# A helical minibinder against a cytoplasmic protein from Actinoplanes

The surface that the binder comes to cover on this target, a cytoplasmic protein from Actinoplanes, is built mostly from helices. It draws on the amino-terminal helix, a middle stretch interrupted by short loops, and a helix near the far end of the chain. Aromatic and aliphatic side chains lie among charged ones, so the surface offers both nonpolar contact and polar partners.

The target sequence, which may be one domain of the protein: MGIHDILEGKKHWRAHVARIKALPPDYRIVYQEMQKYLFKVGPVDLVDGRLFAGILDFFEEGAAAGTGVLDLIGPDVAAFTDGLIKDSPTYADLYQQSLAKKAKEAADRPTRP

The starting design, a helical minibinder of 89 residues: MSDIFEGMSEEEIEEYEEEIGFAIWKLMVELLDRFEERKRLRRVNREAAERIKEEDKEIFEILFELIDLLSEKKAKRYDDWLYYFLDQL

Predicted structure:
């Protein structure tokens, strides 16, 4: 990734941040907490930006309709967010799978007399 | 480009990139936690916050180098993370 790619991506990200800042306060607070949550959960297949852009599109539509954020997504923000990624492996899942594979290989190793 | 993959099977490349992806994720989580700590420290100890800021830049450079080891397709997975962290530095 070269410097030109970084600069172009920074313009894209600044536009994304501007959309977040334009949300009503309740939507903005929830989006920011969801973003931090998703970064820590680490879904492998959904970190390419389509998840965040999709959430932002959904929030903008709800805000334009005059719907409160918790009326739109329900009172359990974590449950809503988990639902968005329920079919996606996380980096922790991949790590646990690697540990289980290594443990199985050790258990299958022949014992010495 | 992805010249580091020369001579590797598709399975070897995939395993290598999964290991890099895991390392990247761990650094990203650490960097996120450090950003939150720095925000708190700015209000009570600006000198410590500035030291953490310089450390965060070094960690980000390592993160950038790890992402740069990935194929272009896989590296794009981190664009939103990368730009988020650039905005927080």
């Amino acid at each position: 990734m070269g410097i030109h790619d970084i600069l172009e991506g920074k313009k894209h990200w600044r536009a994304h941040v501007a959309r977040i800042k334009a949300l009503p306060p309740d939507y903005r607070i929830v989006y920011q907490e969801m973003q931090k949550y998703l970064f820590k959960v680490g879904p492998v297949d959904l970190v390419d930006g389509r998840l965040f852009a999709g959430i932002l599109d959904f929030f903008e539509e709800g805000a334009a309709a005059g719907t409160g954020v918790l009326d739109l997504i329900g009172p359990d923000v974590a449950a809503f967010t988990d639902g968005l990624i329920k079919d996606s492996p996380t980096y922790a899942d991949l790590y646990q799978q690697s540990l289980a594979k290594k443990a199985k290989e050790a258990a299958d190793r022949p014992t010495r007399p | 480009m992805s010249d580091i993959f020369e001579g590797m099977s598709e399975e070897e490349i995939e395993e290598y990139e999964e290991e890099i992806g895991f390392a990247i994720w761990k650094l990203m989580v650490e960097l996120l936690d450090r950003f939150e700590e720095r925000k708190r420290l700015r209000r009570v100890n600006r000198e410590a916050a500035e030291r953490i800021k310089e450390e965060d830049k070094e960690i980000f450079e390592i993160l950038f180098e790890l992402i740069d080891l990935l194929s272009e397709k896989k590296a794009k997975r981190y664009d939103d993370w990368l730009y988020y962290f650039l905005d927080q530095l």

All structures here are computed, as is every verdict on whether a mutation strengthens, weakens or maintains binding; nothing is measured. In each trial a script applies one or more mutations to the running best, which at first is the starting design.

## The binder's first and third helices

Trial 1 combines Trp81Tyr, Tyr83Phe and Leu86Tyr in the binder's third helix, and predicted binding is essentially unchanged. Neither the starting design nor this variant can be placed reliably on the target, so there are no contacts to compare. The starting design remains the running best.

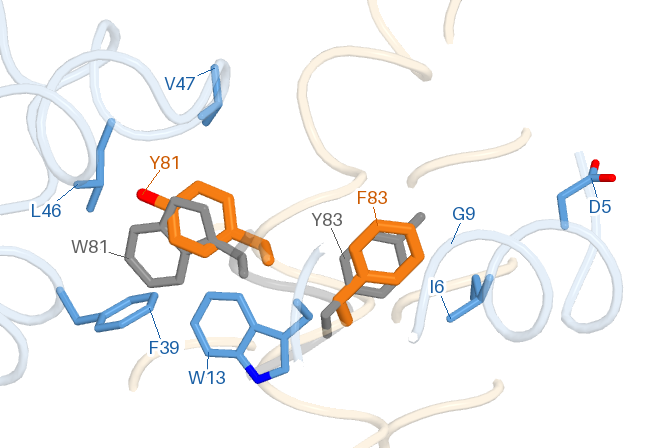
Binder mutations Trp81Tyr and Tyr83Phe, with old side chains in gray, new ones in orange, and target residues, including Ile6, Trp13, Phe39 and Val47, in blue. The close-ups each come from a single predicted structure, whose polar contacts are dashed; the text follows the consensus of the predictions, so the two can differ.

Trial 2 pairs Phe22Trp in the first helix with Tyr78Gln in the third, and predicted binding is weaker. One aromatic side chain grows while another gives way to a polar amide, but with the placement still uncertain, the loss has no structural explanation.

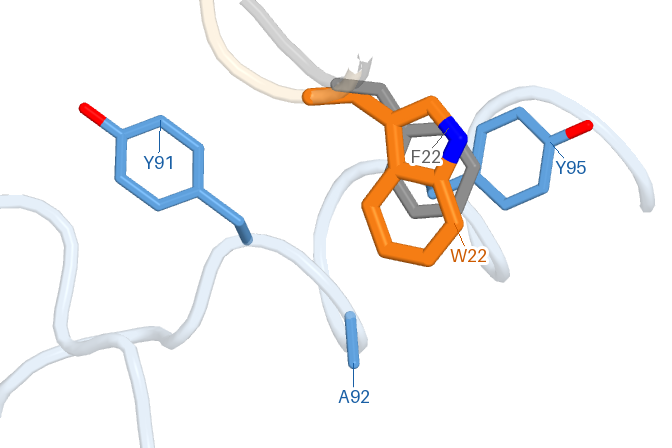
Binder mutation Phe22Trp with target Tyr91, Ala92 and Tyr95.

In trial 3, Tyr78Gln returns alongside Tyr84Trp, and the pair is computed to be unfavorable. Again the model offers no dependable arrangement of the chains, and either mutation could be responsible.

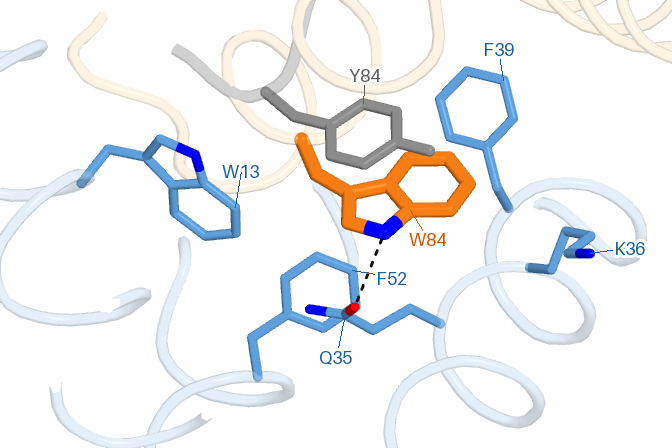
Binder mutation Tyr84Trp with target Trp13, Gln35, Lys36, Phe39 and Phe52.

Trial 4 makes Tyr78Glu and Tyr84Ala, which also weaken predicted binding. Both rings are removed, with no trustworthy complex to show what they might touch. Every replacement of binder Tyr78 so far has fared poorly, though always in company with another mutation.

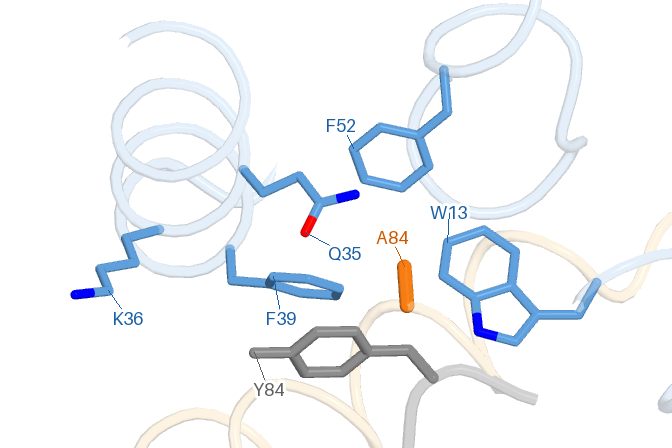
Binder mutation Tyr84Ala near target Trp13, Gln35 and Phe39.

Trial 5 introduces Gly21Phe and Arg77Lys, a combination computed to be unfavorable. The first adds bulk where there was no side chain, and the second keeps a positive charge while changing its shape. The binder's position remains too uncertain to say which matters.

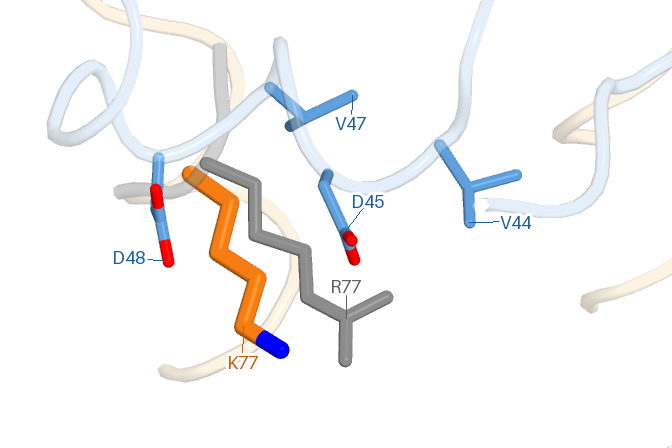
Binder mutation Arg77Lys with target Val44, Asp45, Val47 and Asp48.

Trial 6 tests Val29Trp alone, and predicted binding is weaker. The cost belongs to this small-to-large replacement in the first helix, although its cause is unclear without a settled complex. None of the mutations so far is carried forward.

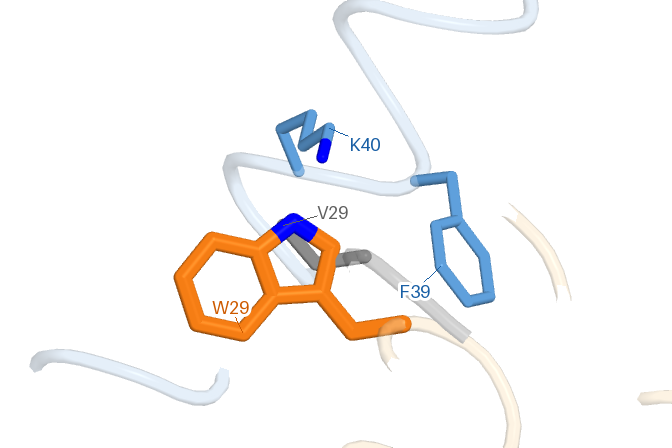
Binder mutation Val29Trp beside target Phe39 and Lys40.

## Around the target's amino-terminal helix

Trial 7 makes the single mutation Tyr83Trp, and predicted binding is far stronger. The binder now takes up a defined position, with its Trp83 lying against target Ile6, Gly9, Lys10 and Trp13. These residues occupy successive turns on one side of a helix, where glycine, lacking a side chain, would leave a shallow hollow. The broad indole plausibly covers this patch better than the smaller ring of tyrosine, or of the phenylalanine included in trial 1. This variant becomes the running best.

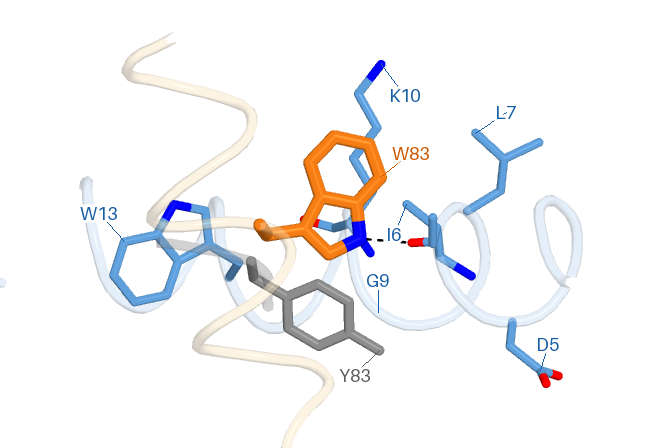
Binder mutation Tyr83Trp with target residues including Ile6, Gly9, Lys10 and Trp13.

Trial 8 adds Glu19Asp, Asp80Leu and Trp81Val, which together are computed to be highly favorable. Binder Asp19 keeps the salt bridge that glutamate made with target Lys102. At binder position 80, a hydrogen bond to target His12 gives way to leucine packing against His12 and Trp13. Binder Val81 still touches target Phe39 and Val47, but gives up the tryptophan's contacts with Leu46 and Phe52, including a hydrogen bond to the Leu46 backbone.

Elsewhere, binder Asp68 gains a hydrogen bond to the backbone of target Met1, binder Lys76 meets target Asp5, and binder Arg77 forms a salt bridge with target Asp45. A smaller residue at 81 may let the binder seat more closely, though the mutations cannot be credited separately. All three enter the running best.

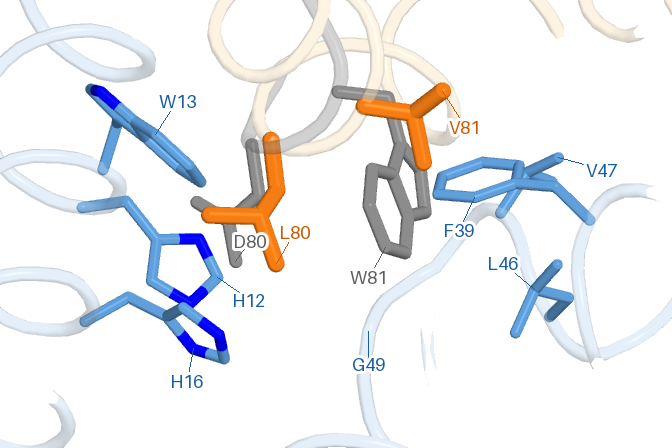
Binder mutations Trp81Val and Asp80Leu near target His12, Trp13, Phe39, Leu46 and Val47.

## The first helix against target Tyr91, Tyr95 and Lys40

Trial 9 brings Glu11Asp and Phe22Val, and predicted binding is much weaker. Binder Glu11 only grazes target Lys101, and aspartate makes no lasting contact. Binder Phe22 rests against target Tyr91, Ala92 and Tyr95, whereas valine reaches only the tyrosines. Binder Lys26 gains contact with target Tyr95, but binder Arg77 leaves target Val47 and binder Tyr78 loses its hydrogen bond to target Tyr91. Valine is short and branches close to the backbone, which suits helices poorly, so it is the likelier cause, though it is not tested alone.

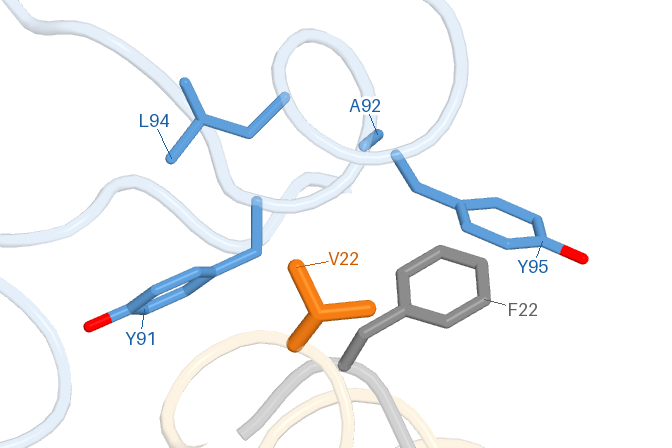
Binder mutation Phe22Val with target Tyr91, Ala92, Leu94 and Tyr95.

In trial 10, Trp25His on its own is computed to be unfavorable. Binder Trp25 hydrogen-bonds to the backbone of target Phe39 and lies against Gly42 and Tyr91. Histidine preserves all of this and adds a hydrogen bond to the backbone of target Lys40, so the local contacts do not explain the result. Farther away, binder Lys76 loses target Asp5, binder Phe85 loses target Phe39, and binder Leu80 shifts from target His12 to Phe52. The larger ring may bury more surface and help hold the whole binder in register.

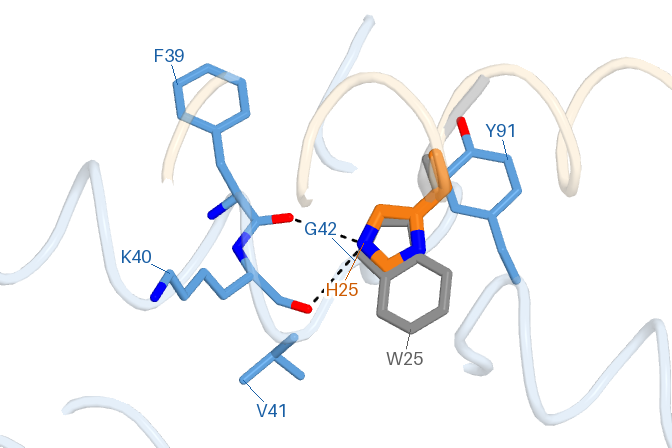
Binder mutation Trp25His with target Phe39, Lys40, Gly42 and Tyr91.

Trial 11 combines Asp19Glu, Trp25His and Tyr84Trp, leaving predicted binding far weaker. Binder Glu19 keeps the salt bridge to target Lys102 and also touches Tyr95, while binder His25 retains the tryptophan's partners. Binder Trp84 contacts target Trp13 and Phe39 but not Gln35, which the tyrosine reached.

Several other interactions disappear: the salt bridge from binder Glu36 to target Lys36, the contact of binder Phe85 with target Phe39, and the hydrogen bond from binder Asp87 to target Trp13. Binder Glu11 also approaches the like charge of target Glu105. The cost appears to be spread across the interface.

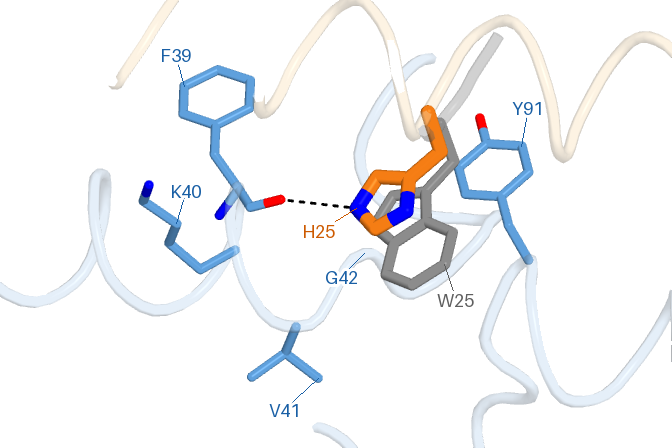
Binder mutation Trp25His beside target residues Phe39 through Gly42 and Tyr91.

## The central aromatic patch and its edges

Trial 12 makes Met28Phe, Asp33Glu and Tyr84Val, and the set is computed to be unfavorable. Binder Phe28 touches target Phe39 as methionine did, and binder Val84 still meets target Trp13, Gln35 and Phe39, though with less surface to offer. Binder Glu33 loses the salt bridge to target Lys40 despite keeping its charge, which suggests that length matters there. Among other changes, the hydrogen bond from binder Tyr78 to target Tyr91 is lost. The running best is still the design from trial 8.

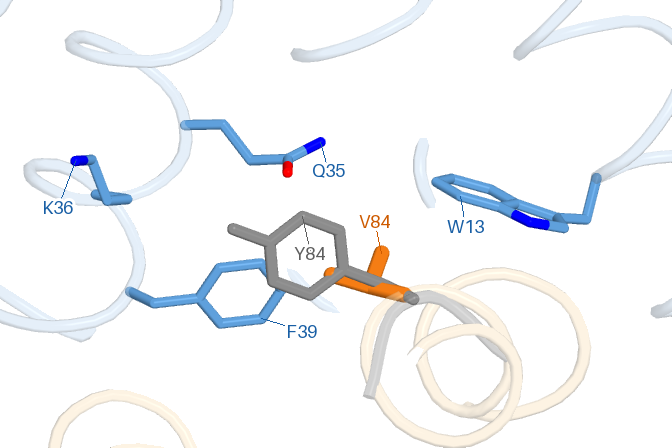
Binder mutation Tyr84Val with target Trp13, Gln35, Lys36 and Phe39.

With Phe22Leu and Leu80Arg in trial 13, predicted binding is stronger. Binder Leu22 keeps target Tyr91 and Tyr95 but not Ala92, and binder Arg80 keeps target His12 but not Trp13. The gains appear at binder Trp25, which leaves target Gly42, settles against Lys40 and Tyr95, and adds a hydrogen bond to the Lys40 backbone. Binder Met28 and Lys76 lose their contacts with target Phe39 and Asp5, respectively.

A better-seated Trp25 may outweigh these losses, but either mutation could be behind it. Leucine at 22 touches the same residues as the valine of trial 9, so losing target Ala92 is unlikely by itself to explain that earlier result. Both mutations join the running best.

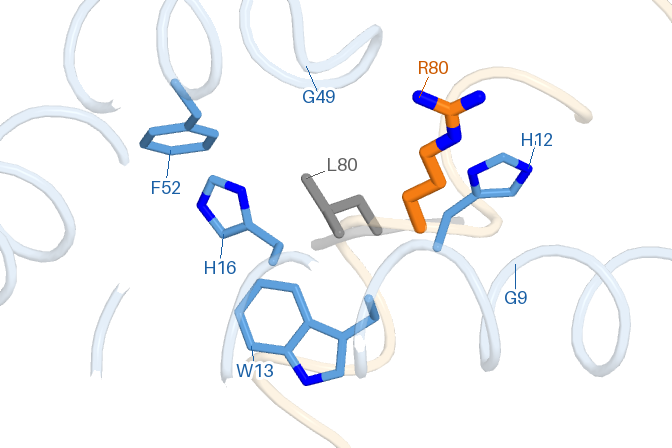
Binder mutation Leu80Arg near target Gly9, His12, Trp13 and His16.

Trial 14 tries Lys26Arg and Phe64Leu, with no appreciable change in predicted binding. Binder Arg26 lies against target Tyr95 just as lysine did. In the second helix, binder Leu64 touches target Met1 where phenylalanine touched Ile6. Binder Met28 regains target Phe39, while binder Val81 loses a contact it now has with target Phe52. These sites seem to tolerate conservative exchanges, and the running best stays as it is.

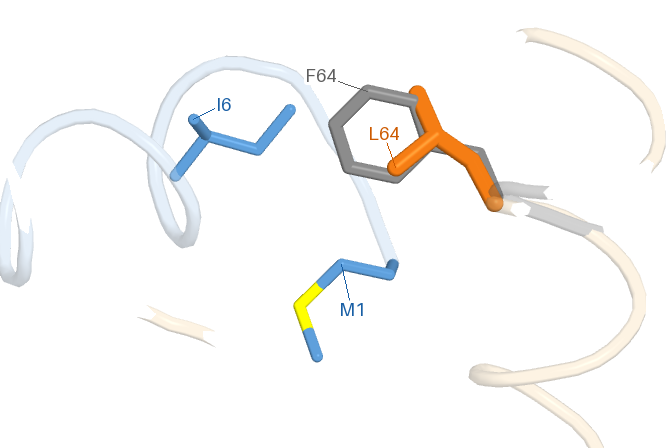
Binder mutation Phe64Leu with target Met1 and Ile6.

Trial 15 introduces Glu36Ile, Asp68Ser and Tyr78Asn, which are computed to be strongly unfavorable. Binder Ile36 cannot form the salt bridge to target Lys36, and binder Ser68 drops the hydrogen bond to the backbone of target Met1. Neither finds another stable partner, while binder Asn78 still touches target Val47. Binder Trp83 picks up target Gly9, but binder Val81 loses target Phe52 and binder Asp87 loses its salt bridge to target Arg14. Removing polar anchors is a plausible cause, although loss of the ring at 78 may contribute.

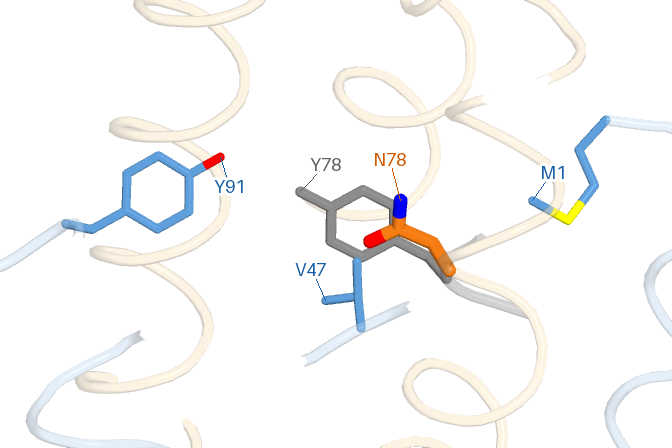
Binder mutation Tyr78Asn with target Met1, Val47 and Tyr91.

## The third helix against target Trp13

Trial 16 isolates Tyr84Trp, and predicted binding is weaker. Binder Tyr84 sits against target Trp13, Gln35 and Phe39. Tryptophan keeps the aromatic partners, reaches target Lys36 and hydrogen-bonds to Gln35. Binder Met28 and Trp83 also gain target Phe39 and Gly9, respectively. However, binder Val81 parts from target Phe52, and the salt bridge between binder Asp87 and target Arg14 breaks. The larger ring may fit only by displacing its neighbors along the helix, and it is not kept.

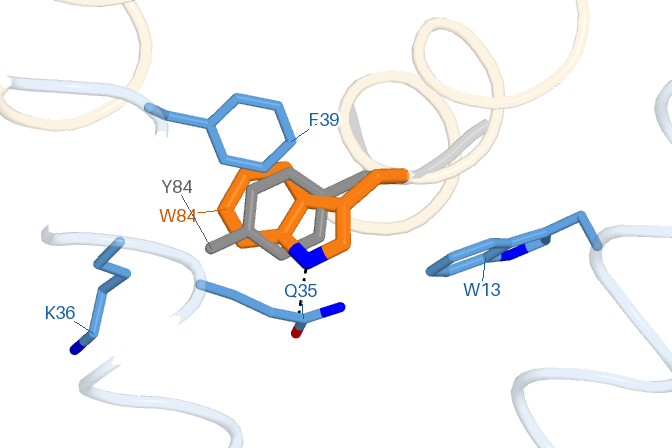
Binder mutation Tyr84Trp among target Trp13, Gln35, Lys36 and Phe39.

Trial 17 pairs Trp83Met with Tyr84Gly, and predicted binding is much weaker. Binder Trp83 hydrogen-bonds to the backbone of target Ile6 and covers Ile6, Lys10 and Trp13. Methionine touches target Ile6, Gly9 and Trp13, but its side chain cannot donate that bond. Binder Gly84 merely brushes target Trp13, abandoning Gln35 and Phe39, and glycine also tends to destabilize helices. Binder Met28 regains target Phe39, apparently small compensation for removing both rings, whose separate shares are unknown.

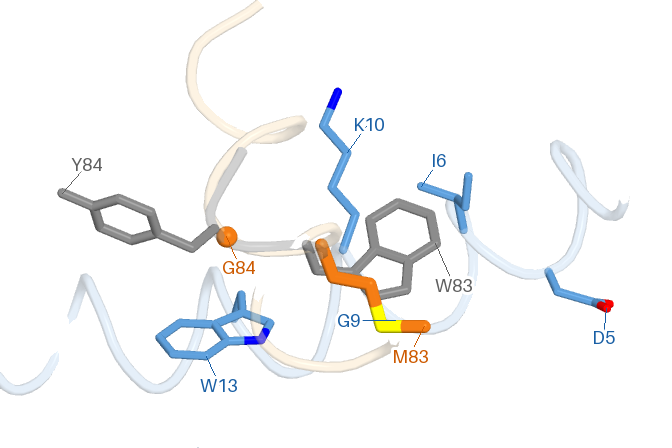
Binder mutations Trp83Met and Tyr84Gly, with the old binder laid onto the new pose, near target Ile6, Gly9, Lys10 and Trp13.

## The whole interface

The best design overall comes from trial 13. It differs from the start by Glu19Asp, Phe22Leu, Asp80Arg, Trp81Val and Tyr83Trp. Its predicted binding is far stronger than that of the starting design, and its interface is modelled with confidence.

Its sequence: MSDIFEGMSEEEIEEYEEDIGLAIWKLMVELLDRFEERKRLRRVNREAAERIKEEDKEIFEILFELIDLLSEKKAKRYDRVLWYFLDQL

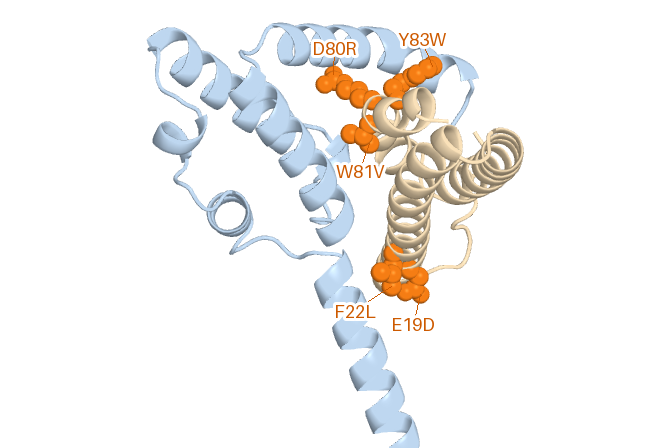
The whole final complex, with the target in pale blue, the binder in pale orange, and side chains that differ from the start as orange spheres.

The predictions favor a binder that covers this target's exposed aromatic residues with rings of the appropriate size. The clearest preference is for tryptophan at binder position 83, against target Ile6, Lys10 and Trp13. Tyrosine is preferred at binder position 84, among target Trp13, Gln35 and Phe39. Tryptophan is preferred to histidine at binder position 25, where it links the backbone of target Phe39 and Lys40 to Tyr91 and Tyr95.

Evidence from combined mutations is less direct. It supports binder Leu22 against the target's tyrosines, a compact Val81 against target Phe39, Val47 and Phe52, and leucine or arginine at binder position 80 beside target His12. Around this core, the predictions favor keeping the salt bridges from binder Asp33, Glu36, Arg77 and Asp87 to target Lys40, Lys36, Asp45 and Arg14, respectively, along with the hydrogen bond from binder Asp68 to target Met1.

They argue against tryptophan at binder position 84, or at 29 in the starting design, and against combinations that put valine at 22, strip the rings from 78, 83 or 84, or remove the acidic anchors. An extra local hydrogen bond is no guarantee of stronger predicted binding when contacts elsewhere are lost with it.